# Reshaping a nanobody, side chain by side chain

Our target is 4a-hydroxytetrahydrobiopterin dehydratase from Thermogymnomonas acidicola.

Target sequence: MRNVDLPGRDWVLVPERIRREFRFSSYEKAREFATRIAELAQKEGHHPDITLSYGRVTVELTTHDEMSVTEKDTGMARKIEELFRNMQQ

Starting nanobody, numbered sequentially along the chain: QVQLQESGGGLVQAGGSLRLSCAASGSISSSNPMGWYRQAPGKQREFVAISINGVGIYAGSVKGRFTISRDNAKNTVYLQMNSLEPEDTAVYYCNVEKGGREYWGQGTQVTVSA

Here is the predicted structure of the unmutated complex.
């Protein structure tokens, strides 16, 4: 059984994946965050599952070929959190 | 300047599938967000899906049922719509963002009958 070192309390471990919801004051800010995650994913070669709703972005991460959470997922989650914090400033 | 042409709409029974296409004229790249919004009668236009840098981003209401894909060589985005429900009935609009501007297609009607 693999140990998973979650990047913080806002990430939820569910079967085969980790998940976090990010909230924003507008659709435009949520869309901007989602598109920046997509840019980060391209750069890092690891692609999260991204759901965009009015004022919310839900991110889920898993390593598909292992059907589990790996350091690729938790590492990406940490970068996404940093991106979120930088956009809040 | 970008011109967008949607196709693939039509009438389909609930549970059925449709595939929408949107071809763009002009210069766009995978880094330009390109995707789909929809508007049902009497409702505001709502987000469906976008493709950017090989990543699909979806509205919660379509996640798991719709898949966006993109052929960058043809400047074309596709929306595969499975398990269609009557609530999916709307005009579907293609959209691309380039240079701080949004470009919109004319729309294609999707009608899902019970």
């Amino acid at each position: 059984m693999r140990n998973v070192d979650l990047p913080g309390r806002d990430w939820v471990l569910v079967p085969e994946r980790i998940r976090r919801e990010f909230r924003f004051s507008s659709y435009e800010k949520a869309r901007e965050f989602a598109t920046r995650i997509a840019e980060l994913a391209q750069k890092e070669g690891h692609h999260p599952d991204i759901t965009l709703s009015y004022g919310r972005v839900t991110v889920e991460l898993t390593t598909h070929d292992e059907m589990s959470v790996t350091e690729k997922d938790t590492g990406m989650a940490r970068k996404i959190e940093e991106l979120f914090r930088n956009m809040q400033q | 300047q970008v011109q967008l042409q949607e196709s693939g709409g039509g009438l389909v029974q609930a549970g059925g599938s449709l595939r929408l296409s949107c071809a763009a004229s002009g210069s766009i790249s995978s880094s330009n967000p390109m995707g789909w919004y929809r508007q049902a009668p009497g409702k505001q236009r709502e987000f469906v899906a976008i493709s950017i840098n090989g990543v699909g981003i979806y509205a919660g209401s379509v996640k798991g049922r719709f898949t966006i894909s993109r052929d960058n060589a043809k400047n074309t985005v596709y929306l595969q719509m499975n398990s269609l429900e009557p609530e999916d009935t709307a005009v579907y609009y293609c959209n691309v963002e380039k240079g701080g501007r949004e470009y919109w297609g004319q729309g294609t009607q999707v009608t899902v009958s019970a």

Every structure and outcome here is a computed prediction, untested by experiment.

## 1. Position 102

We begin in CDR3, with glutamate 102 to aspartate, and the binder is predicted to bind about as before. The glutamate only grazes the target's Arg31. The shorter aspartate forms a salt bridge with it, and the binder's Asn95 adds a hydrogen bond. Perhaps this gains little because the binder's Glu97 already pairs with that arginine. The starting design remains our incumbent, the best so far.

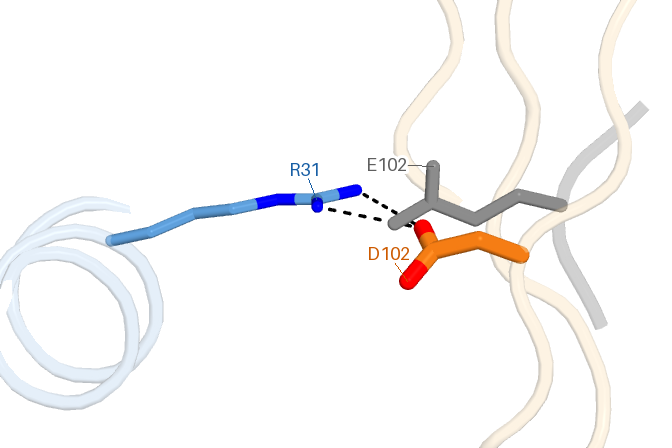
Glutamate 102 to aspartate near the target's Arg31, with the old side chain gray, the new one orange and target residues blue. Each close-up shows one of several predicted models, with close polar atoms joined by dashes; the text follows the consensus of the predictions, so the two can differ.

## 2. Positions 50, 95, 97 and 102

Now take isoleucine 50 to tryptophan in CDR2, plus asparagine 95 to phenylalanine, glutamate 97 to glutamine and glutamate 102 to phenylalanine in CDR3. Basically, the set pushes predicted binding far downward, and no reliable complex emerges. All four positions sit near the target's Arg31. Losing Glu97's salt bridge could hurt, as could crowding the arginine with aromatic rings, but we cannot separate those effects.

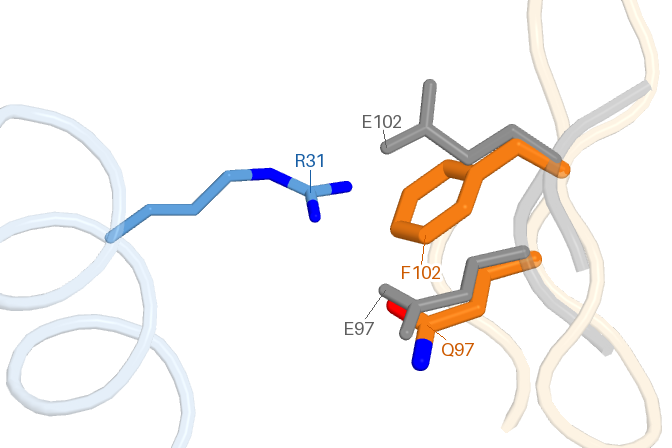
Glutamate 97 to glutamine and glutamate 102 to phenylalanine, overlaid on the incumbent's pose beside the target's Arg31.

## 3. Position 56

Taken on its own, glycine 56 to leucine in CDR2 appears neutral for predicted binding. Like the glycine, the leucine merely brushes the target's Ile50. Nearby, the binder's Ile52 trades the target's Thr35 for Ala38, and other contacts come and go without net benefit. We keep the incumbent.

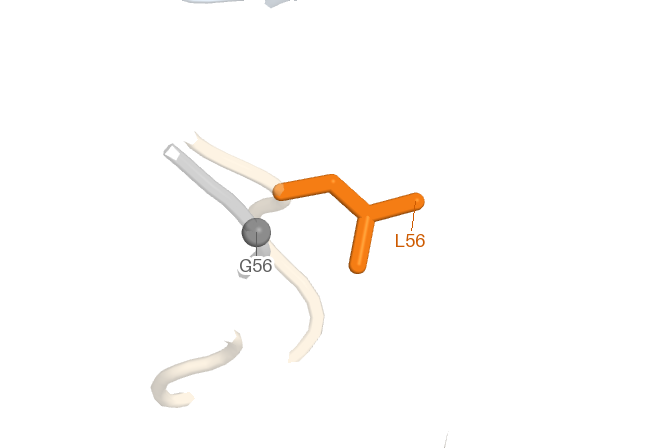
Glycine 56 to leucine, with no target residue close enough to draw.

## 4. Position 57

Given isoleucine 57 to threonine, also in CDR2, the variant is expected to bind far more weakly than the incumbent. The isoleucine nestles between the target's helix, at Ala34 and Thr35, and its strand, at Ile50 and Leu52. With threonine, the binder cannot be placed with any certainty. A smaller, polar side chain probably leaves this largely hydrophobic patch underfilled.

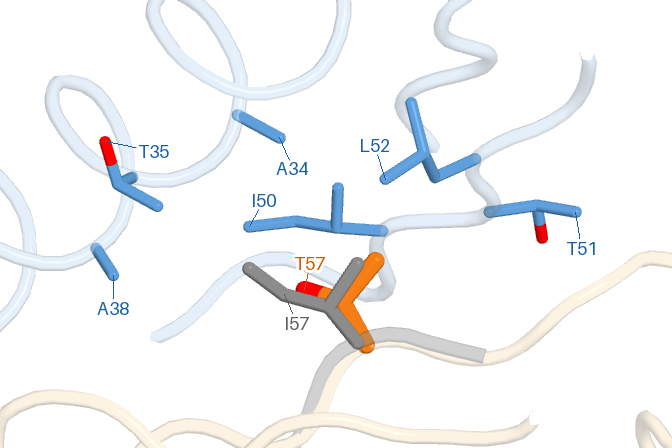
Isoleucine 57 to threonine, overlaid on the incumbent's pose among target residues including Ala34, Thr35, Ile50 and Leu52.

## 5. Position 58

Next door we try tyrosine 58 to asparagine, and predicted binding stays about the same. Both residues make backbone-to-backbone hydrogen bonds with the target's Ile50 and Leu52, as neighboring strands do in a sheet. Those bonds need no aromatic ring, which may be why the tyrosine is dispensable. The incumbent stands.

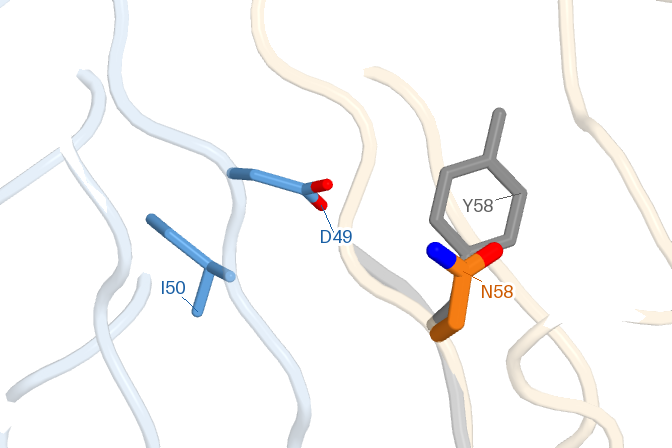
Tyrosine 58 to asparagine beside the target's Asp49 and Ile50.

## 6. Positions 50, 52, 54 and 59

Here CDR2 receives isoleucine 50 to arginine, isoleucine 52 to arginine, glycine 54 to asparagine and alanine 59 to glycine. Together they drive predicted binding sharply down, leaving no trustworthy binding mode. In the incumbent, Ile52 rests against the target's Thr35, Ile50 lightly touches Arg31 and Thr35, and the other two make little or no contact. Long, positive side chains near the target's own arginine are plausible culprits, though neither is tested alone.

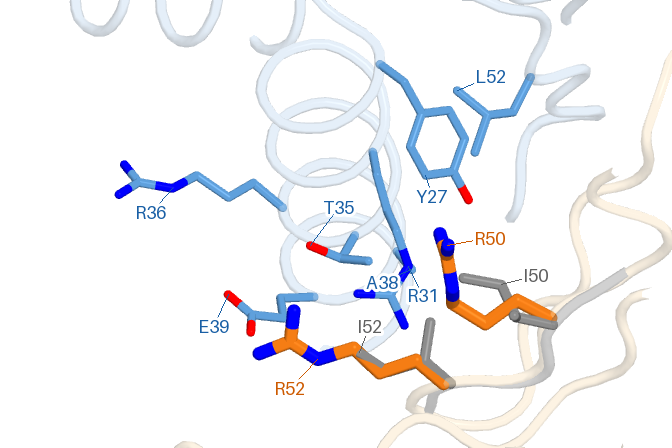
Isoleucine 50 to arginine and isoleucine 52 to arginine, overlaid on the incumbent's pose near target residues including Arg31, Thr35 and Glu39.

## 7. Position 57

By itself, isoleucine 57 to tryptophan strongly disfavors binding in the prediction. Again the binder finds no convincing placement. Tryptophan is hydrophobic, but probably too large for the space between the target's helix and strand. Set beside the threonine result, this suggests a site that is particular about size and shape.

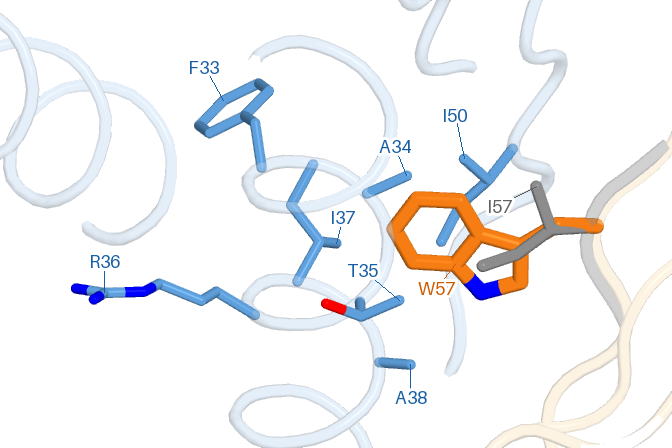
Isoleucine 57 to tryptophan, overlaid on the incumbent's pose near target residues including Ala34, Ile37, Ala38 and Ile50.

## 8. Position 33

With proline 33 to alanine in CDR1, the variant is expected to bind about as well as the incumbent. Either residue only skims the target's Arg31, and the other contacts hold steady. The proline's rigid ring seems unnecessary here, but the incumbent is unchanged.

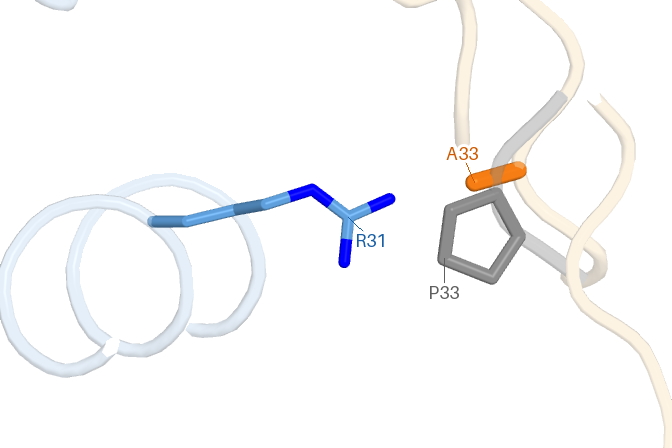
Proline 33 to alanine near the target's Arg31.

## 9. Position 58

We make tyrosine 58 to lysine, and the binder is now predicted to bind more readily. The backbone bonds to the target's Ile50 and Leu52 persist. Elsewhere, the binder's Asn53 gains contact with the target's Ala38 and a backbone hydrogen bond to His47, while Val55 meets the target's Ile50. The binder's framework residues Tyr37 and Phe47 loosen their hold on the target's Tyr27.

Lysine's charge may suit the target's nearby Asp49, although the changes we actually see suggest a slight reseating of CDR2. This variant becomes the incumbent.

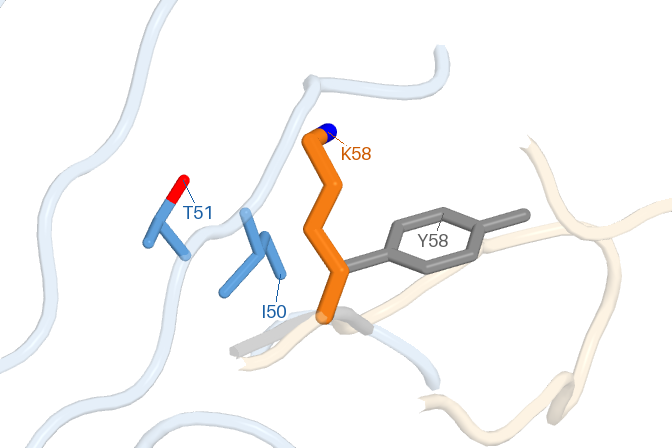
Tyrosine 58 to lysine beside the target's Ile50 and Thr51.

## 10. Position 53

Put simply, asparagine 53 to tyrosine in CDR2 moves predicted binding upward. The tyrosine gives up the backbone bond to the target's His47, keeps contact with Ala38 and Gln42, and also reaches Glu39. The binder's Ile57 meets the target's Thr35 again, while Val55 slips off the target's Ile50. A broad ring lying along the helix plausibly covers more surface than asparagine can. We carry Tyr53 forward alongside Lys58.

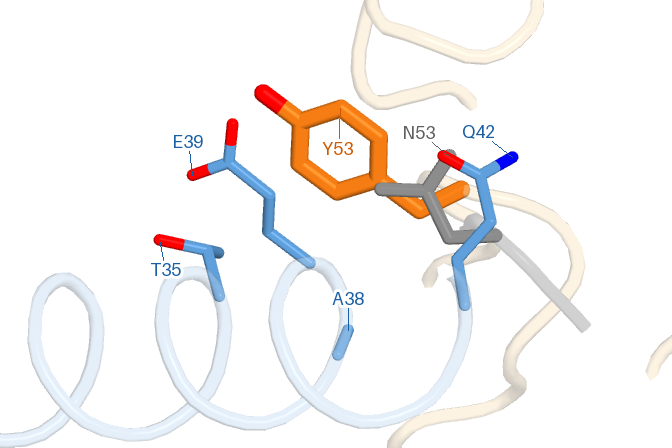
Asparagine 53 to tyrosine against the target's Thr35, Ala38, Glu39 and Gln42.

## 11. Positions 29, 33, 54 and 58

This trial combines serine 29 to proline and proline 33 to alanine in CDR1 with glycine 54 to asparagine and lysine 58 to histidine in CDR2. Taken together, they appear to favor predicted binding. Histidine keeps the backbone pairing but loses a salt bridge that Lys58 makes with the target's Asp49 in the incumbent. Asn54 now grazes the target's Gln42, Ala33 still skims its Arg31, and position 29 still has no steady contact.

Meanwhile, the binder's Tyr53 gains a backbone hydrogen bond to the target's Gln42, and Tyr37 recovers its bond to the target's Tyr27. No single substitution can claim the credit, and all four enter the new incumbent.

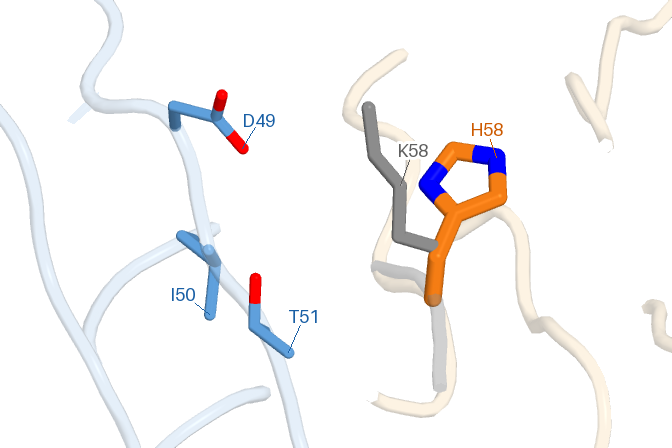
Lysine 58 to histidine beside the target's Asp49, Ile50 and Thr51.

## 12. Position 53

Given tyrosine 53 to leucine, the variant is expected to fall far short of the incumbent in binding. Leucine still touches the target's Glu39 and Gln42, but loses Ala38 and the backbone hydrogen bond. The binder's Ile52 and Ile57 both let go of the target's Thr35. Hydrophobicity alone seems insufficient, and the flat ring may help seat the whole loop.

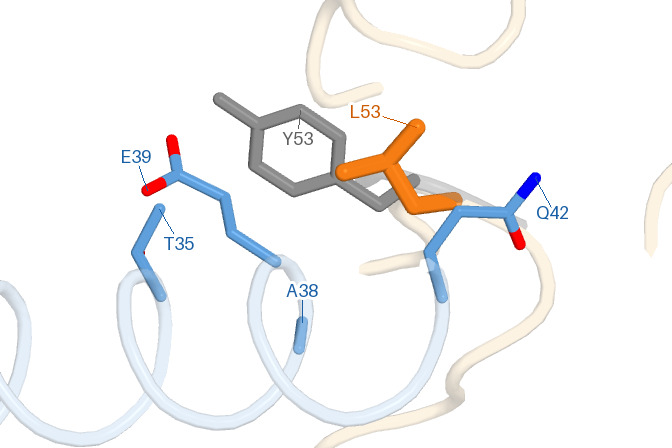
Tyrosine 53 to leucine against the target's Thr35, Ala38, Glu39 and Gln42.

## 13. Positions 33, 55, 57 and 58

We next apply alanine 33 to tyrosine, valine 55 to tyrosine, isoleucine 57 to lysine and histidine 58 to tryptophan. The binder is now predicted to bind far less readily, with no dependable arrangement on the target. Lysine would put a charge into Ile57's hydrophobic seat, making it a natural suspect. But tyrosine could also crowd the spot where Val55 meets the target's Ala38, and we cannot apportion blame among the four.

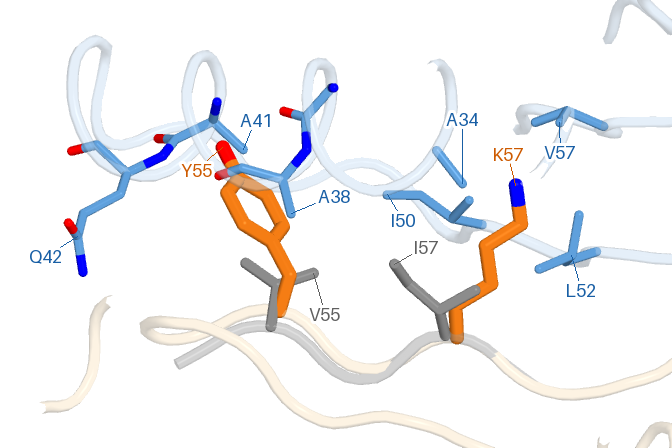
Isoleucine 57 to lysine and valine 55 to tyrosine, overlaid on the incumbent's pose near target residues including Ala34, Ala38, Ile50 and Leu52.

## 14. Position 53

In short, tyrosine 53 to arginine sends predicted binding steeply downward. You might expect arginine to pair with the target's Glu39, and it does touch it, but without a salt bridge. The contacts with the target's Ala38 and Gln42 disappear, and the binder's Ile57 again loses the target's Thr35. As with leucine, poorer coverage of the helix is a likely explanation.

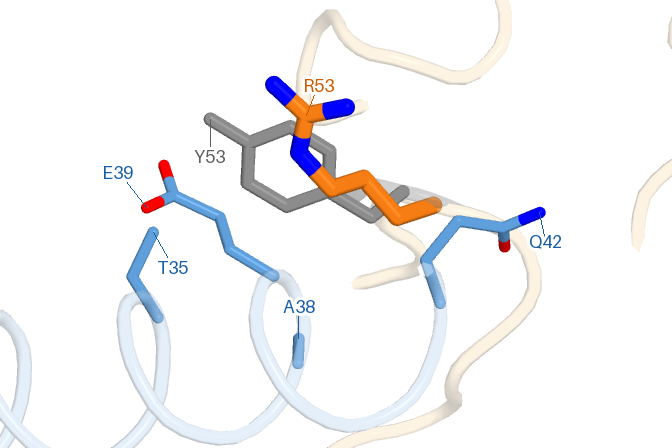
Tyrosine 53 to arginine against the target's Thr35, Ala38, Glu39 and Gln42.

## 15. Position 56

On its own, glycine 56 to phenylalanine appears to disfavor predicted binding. The ring, like the glycine, scarcely reaches the target's Ile50. The binder's Asn54 gains a hydrogen bond to the target's Gln42, and Val55 meets the target's His47 and Ile50. However, the binder's Tyr53 loses its backbone bond and Ile52 leaves the target's Thr35. Leucine was tolerated in the starting design, so the cost may reflect the larger ring or the altered loop around it.

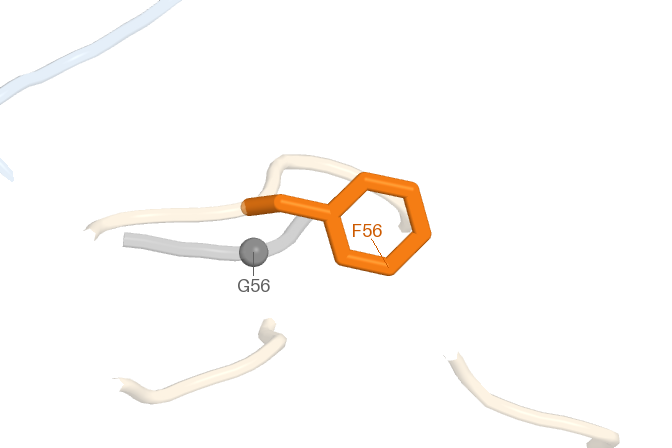
Glycine 56 to phenylalanine, with no target residue near enough to show.

## 16. Positions 30, 52, 55 and 59

With serine 30 to threonine, isoleucine 52 to asparagine, valine 55 to isoleucine and alanine 59 to proline, the variant is expected to bind much more weakly than the incumbent. Its position on the target is unresolved. Asparagine removes a hydrophobic side chain from the target's Thr35, and proline could distort the backbone beside the strand pairing. Either might matter, as might the extra bulk at 30 and 55, where the binder meets the target's Gln42 and Ala38.

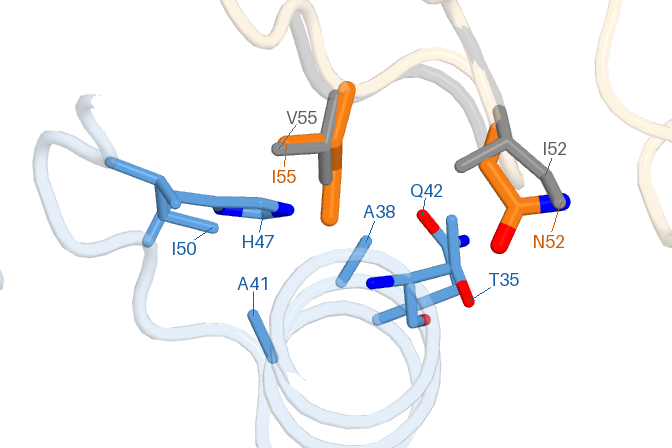
Valine 55 to isoleucine and isoleucine 52 to asparagine, overlaid on the incumbent's pose near target residues including Thr35, Ala38 and Gln42.

## What this target wants

Our best design comes from trial 11 and carries Pro29, Ala33, Tyr53, Asn54 and His58. It is predicted to bind far better than the starting nanobody, through a confidently modelled interface.

Its sequence is: QVQLQESGGGLVQAGGSLRLSCAASGSIPSSNAMGWYRQAPGKQREFVAISIYNVGIHAGSVKGRFTISRDNAKNTVYLQMNSLEPEDTAVYYCNVEKGGREYWGQGTQVTVSA

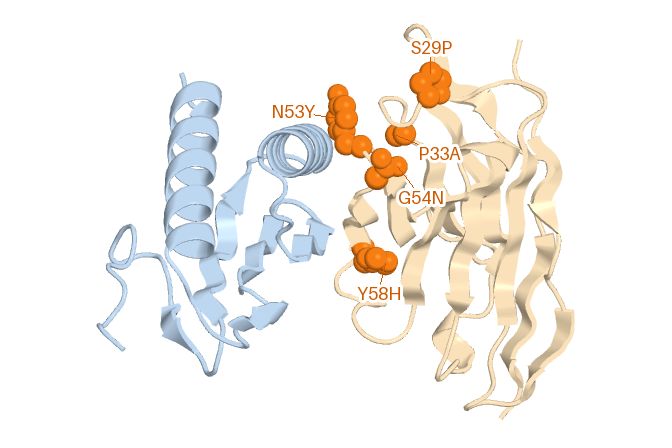
The final complex, with the target pale blue, the binder pale orange and side chains that differ from the start as orange spheres.

The predictions favor a binder whose CDR2 fits against both the target's helix and its neighboring strand. Position 57 wants a medium-sized hydrophobic side chain, isoleucine among those tried, between the target's Ala34, Thr35, Ile50 and Leu52. Position 53 does best with tyrosine, spanning the target's Ala38, Glu39 and Gln42. Position 58 supplies backbone hydrogen bonds and accepts varied side chains, with lysine preferred over tyrosine and histidine present in the best design.

Around that core, the binder's Ile50, Ile52 and Val55 lie against the target's Arg31, Thr35 and Ala38, respectively. The binder's Tyr37 and Phe47 engage the target's Tyr27, while Glu97 and Lys63 form salt bridges with the target's Arg31 and Glu60. These are sensible to keep, though none is tested alone.

The predictions argue against threonine or tryptophan at binder position 57, leucine or arginine at 53, and phenylalanine at 56. A further salt bridge to the target's Arg31 brings no clear gain, so what they chiefly favor is a close fit to the helix with the backbone pairing intact.